Biochemist: The target is a VOC family protein from unclassified Methanosarcina.

Target sequence: MYIIEDMTHVMIFVKDYNEALDFYTNKLGFVKVTDVIPTPGWRFLSVAPKGQGTEIILHMPNATIEGEAETQMETELIGKTPALMFKVDDCKKTCDELRSKGVMIIEEPFSAPYGIQALIVDLYGNPLWLIEHPK

Starting binder: SRRRRRRIRRQIRRKLRRDARAYRKAEEIIRDIKKMAEANPDSDQARAVYIFGSGFLRSKQRNLRARKRRLRRRLRRLR

Structural biologist: All structures and outcomes here come from comparing computed models, and none is measured.

Biochemist: What does R18A do to the binder?

Structural biologist: R18, in the first helix, forms a salt bridge with target E68. Predicted affinity is essentially unchanged. Alanine makes no steady contact, so the bridge seems dispensable. The starting design remains the running best.

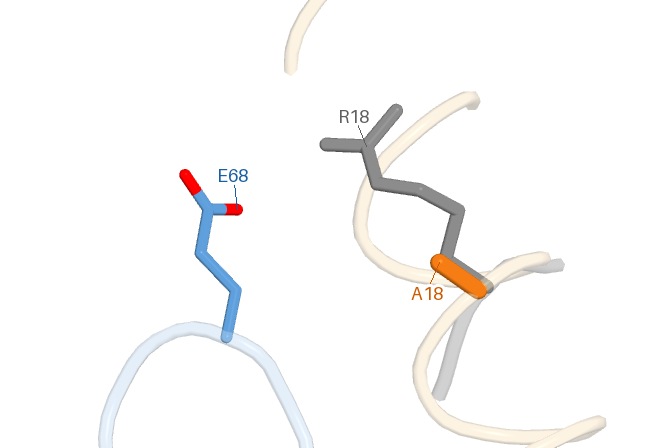
R18A beside target E68, with the old side chain gray, the new one orange and target residues blue. In every panel, a dashed line is a polar contact in that particular model; the discussion ignores those that don't recur across predictions.

Biochemist: What about Q11R+D19E+F56Y+N63Q?

Structural biologist: Binder Q11 and D19 have no lasting target contacts. In the second helix, F56 lies against target M11, H59 and E66, while N63 touches and hydrogen-bonds to target E70. The variant is level by the score and is not kept. Y56 adds hydrogen bonds to H59, E66 and E74, Q63 loses the bond to E70, and R11 and E19 stay uninvolved. Gains and losses may cancel.

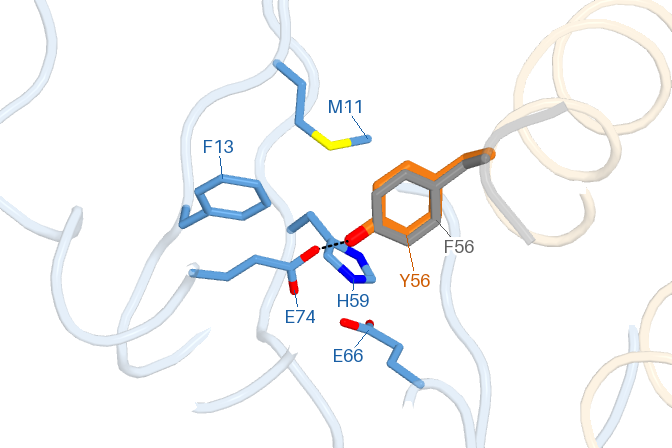
F56Y with target M11, F13, H59, E66 and E74.

Biochemist: And I33M?

Structural biologist: Binder I33, in the first helix, rests on target P38 and W42. Predicted binding holds steady, so isoleucine stays. Methionine meets the same pair, suggesting that either hydrophobic side chain serves.

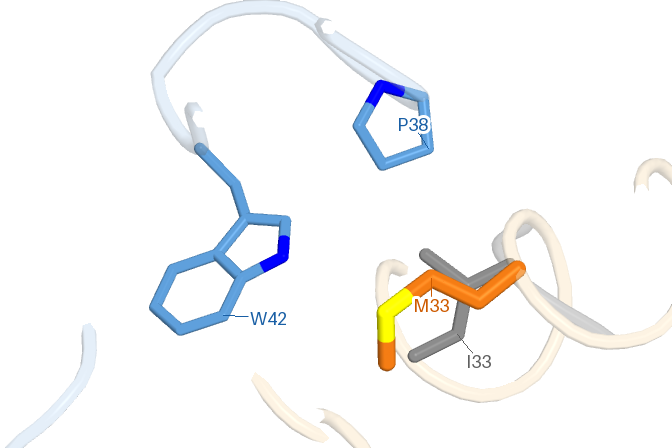
I33M with target P38 and W42.

Biochemist: How does A48F fare?

Structural biologist: A48, in the second helix, only grazes target H9 and F44. Predicted affinity is about the same, and the mutation is left out. The new ring packs against both, but binder F52 loses H9, so one contact may simply replace another.

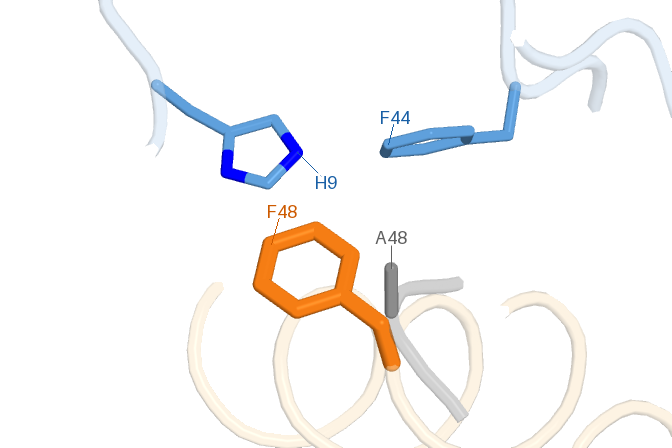
A48F with target H9 and F44.

Biochemist: What happens with Q45W?

Structural biologist: Q45, also in the second helix, hydrogen-bonds to the backbone of target V33. Predicted binding is weaker. Tryptophan covers target T34 and V36 but gives up that bond, and binder V49 loses target V36 and W42. The bulky ring probably disturbs its neighbours' fit.

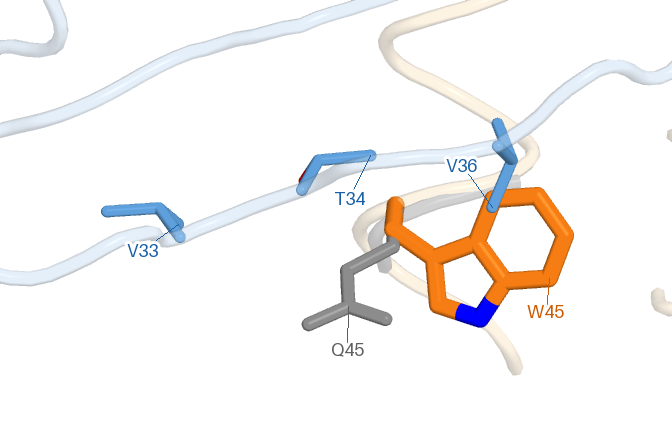
Q45W with target V33, T34 and V36.

Biochemist: And A22L?

Structural biologist: A22, in the first helix, sits against I65 in a target loop. This variant is inferior by the score. Leucine reaches further, to target E66 and G67, while binder N63 and R67 lose packing on target E70 and A69. Extra bulk may shift the binder against the loop.

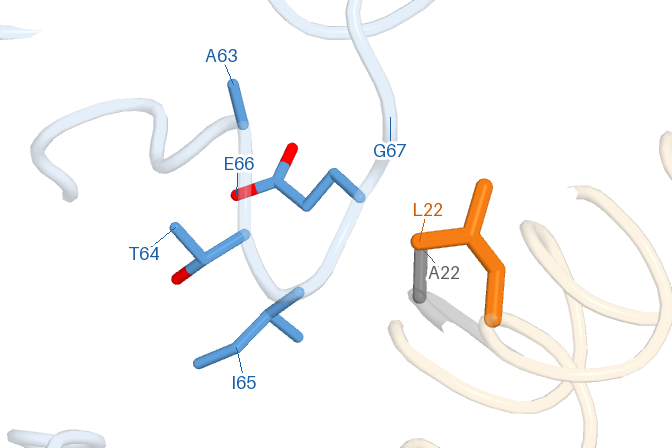
A22L with target A63, T64, I65, E66 and G67.

Biochemist: What does R77A change?

Structural biologist: R77, near the end of the second helix, has no stable contact with the target. Predicted affinity is unaffected, and the running best stands. Alanine makes none either, as expected away from the interface.

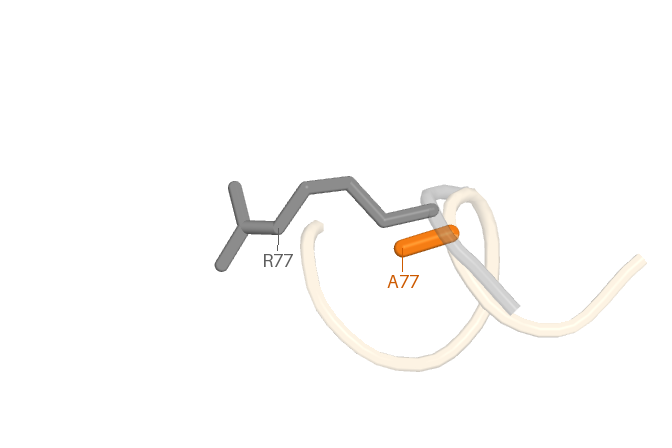
R77A, with no target residue close enough to draw.

Biochemist: What about R67Y?

Structural biologist: R67, in the second helix, leans on target A69. The variant is comparable by the score, so arginine stays. Tyrosine keeps A69 and adds packing and a hydrogen bond with target E70, which apparently contribute little.

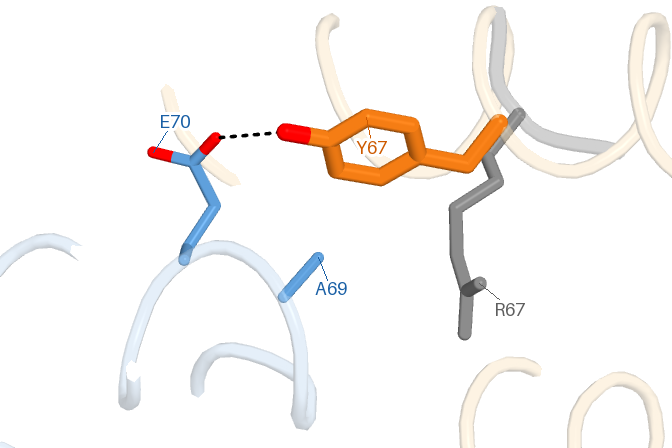
R67Y with target A69 and E70.

Biochemist: And G53L?

Structural biologist: G53, in the second helix, just brushes target W42 and F44. Predicted binding is far weaker. Leucine contacts both rings, but binder I29 and I33 lose W42, and binder D32 loses its packing on target T39. Having no side chain, glycine probably leaves the room these rings need.

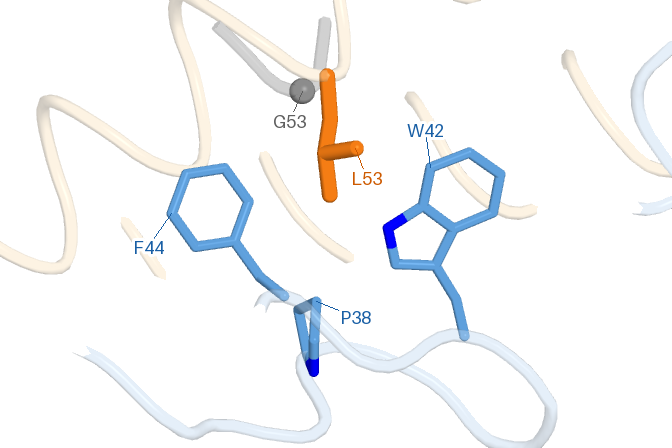
G53L with target P38, W42 and F44.

Biochemist: How does A22T compare?

Structural biologist: It replaces the alanine touching target I65, and predicted affinity is lower. Threonine also reaches target E66, but binder Q45 loses its backbone hydrogen bond and R67 leaves target A69. Both larger residues, polar and nonpolar, do worse here, which points to size.

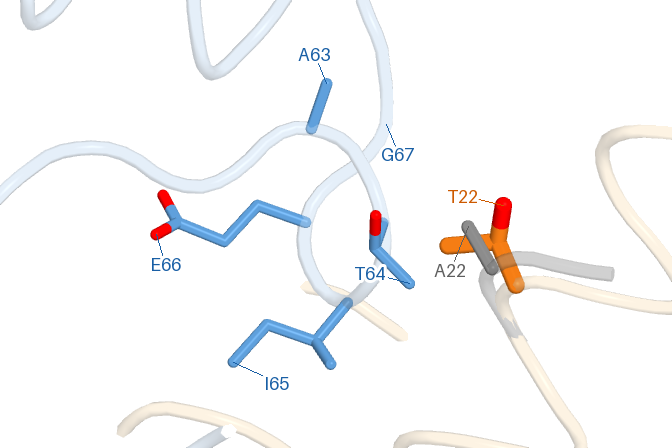
A22T with target A63, T64, I65, E66 and G67.

Biochemist: What does L57M do?

Structural biologist: Binder L57, in the second helix, contacts target W42. Predicted binding is weaker. Methionine keeps W42 and adds target I65, while binder F56 and R67 lose target E66 and A69. Leucine's branched shape may fit better, though the contacts leave the reason unclear.

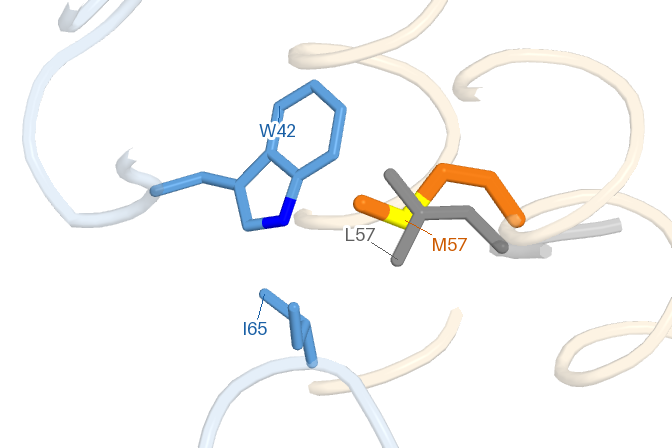
L57M with target W42 and I65.

Biochemist: And I29V?

Structural biologist: I29, in the first helix, nestles among target T39, W42 and I65. Predicted affinity is higher, making this the running best. Valine keeps all three, and binder K25 and L57 now touch I65, although Q45 loses its backbone hydrogen bond. One carbon fewer may let the loop sit closer.

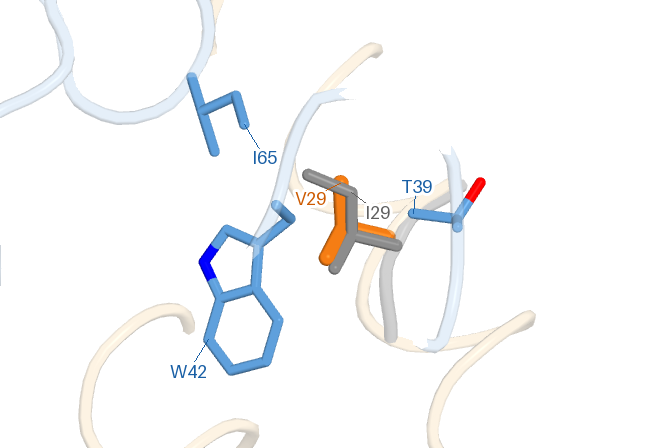
I29V with target T39, W42 and I65.

Biochemist: What about K25A+I33M+A48F+L64M?

Structural biologist: In the first helix, K25 touches target I65, and I33 meets target P38 and W42. In the second, A48 skims target H9 and F44, and L64 skims target E66 and G67. The variant is superior by the score and becomes the running best.

A25 makes only light contact, M33 keeps its partners, F48 packs on H9 and F44, and M64 on E66. Binder F52 trades H9 for target M11 and I57, and Q45 regains its bond. Fuller packing may explain the gain, but no single mutation earns the credit: I33M and A48F were each neutral alone in the starting design.

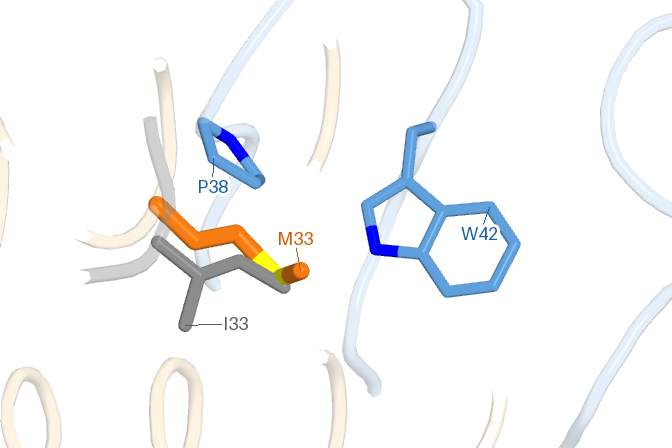
I33M with target P38 and W42.

Biochemist: And D32N+F48I+L57R+R67M?

Structural biologist: Binder D32 hydrogen-bonds to target T39. F48 contacts target H9 and F44, L57 target W42 and I65, and R67 target A69. This variant is far inferior by the score. Its pose is too uncertain to assign new contacts. Putting arginine's charge between hydrophobic residues could be costly, but any of the mutations may contribute.

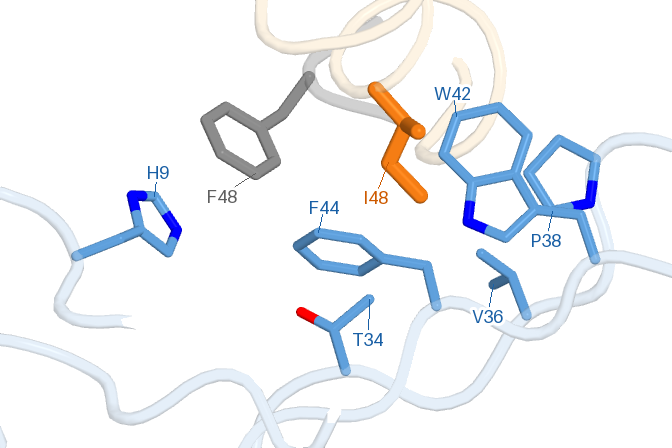
F48I with target H9, T34, V36, P38, W42 and F44.

Biochemist: What happens with F56Q?

Structural biologist: In the running best, F56 lies among target M11, W42, H59 and E66. Predicted affinity is lower. Glutamine retains only a faint contact with M11, and binder K60 loses its salt bridge to target E70 while gaining one to E66. Since tyrosine was tolerated in a combined variant, the aromatic ring seems to be what matters.

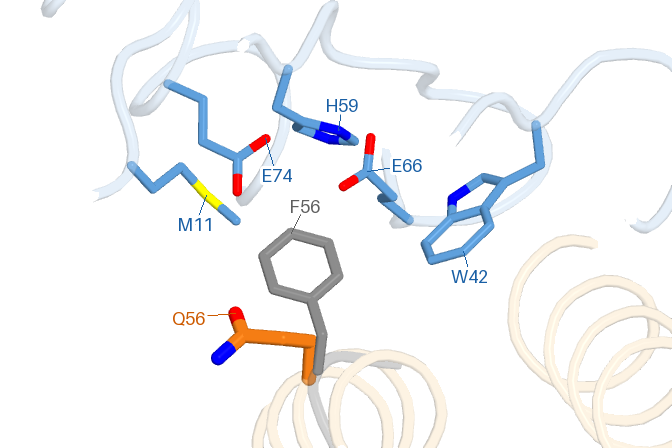
F56Q with target M11, W42, H59, E66 and E74.

Biochemist: And N63A?

Structural biologist: Binder N63 packs against target E70 and hydrogen-bonds to it. Predicted binding is stronger, and this becomes the running best. Alanine still touches E70 without the bond. Binder A25 now packs on target I65 and M64 on target G67, while R67 forms a salt bridge with target E68. A small, helix-favoring residue may allow a closer fit that outweighs the lost bond.

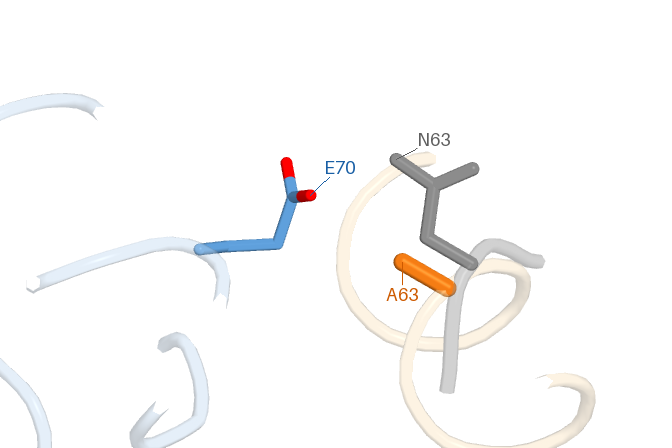
N63A with target E70.

Biochemist: What does A26M do?

Structural biologist: A26, in the first helix, lightly touches target I65. Predicted affinity is much lower. Methionine presses on I65, but binder L57 loses that residue, F56 loses target E66 and Q45 loses target T34. The long side chain probably crowds the loop.

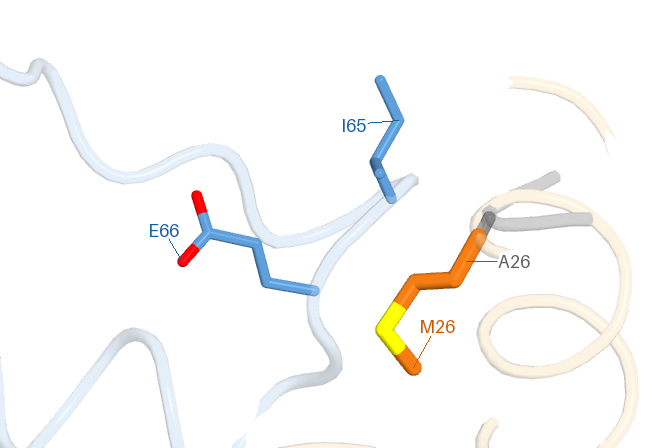
A26M with target I65 and E66.

Biochemist: Which design is best overall?

Structural biologist: The one carrying K25A+I29V+I33M+A48F+L64M+N63A. Its predicted binding is far stronger than the starting design's, and its interface is modelled with confidence.

Final binder: SRRRRRRIRRQIRRKLRRDARAYRAAEEVIRDMKKMAEANPDSDQARFVYIFGSGFLRSKQRAMRARKRRLRRRLRRLR

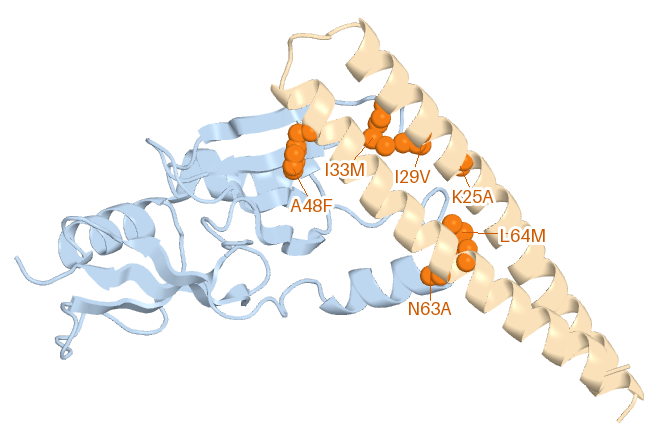
The final complex, with the target pale blue, the binder pale orange and side chains that differ from the start as orange spheres.

Biochemist: So what does this target want from a binder?

Structural biologist: The predictions favor a closely fitted hydrophobic core. Binder V29, M33 and L57 surround target W42, with V29 and L57 also reaching I65. Binder F48, V49 and F52 cover target F44 and nearby strand residues, and position 56 prefers an aromatic ring against target M11 and H59.

Around that core, the favored design keeps polar D32 and Q45 for target T39 and the V33 backbone, with positively charged K60 and R67 facing target E68, E70 and E74. Small residues suit the tight spots: alanine at binder positions 22, 26 and 63, and glycine at 53. The predictions argue against added bulk at 22, 26, 45 and 53, replacing L57 with methionine, or removing the ring at 56. A side chain that gains contacts can still lower predicted affinity when its neighbours lose theirs.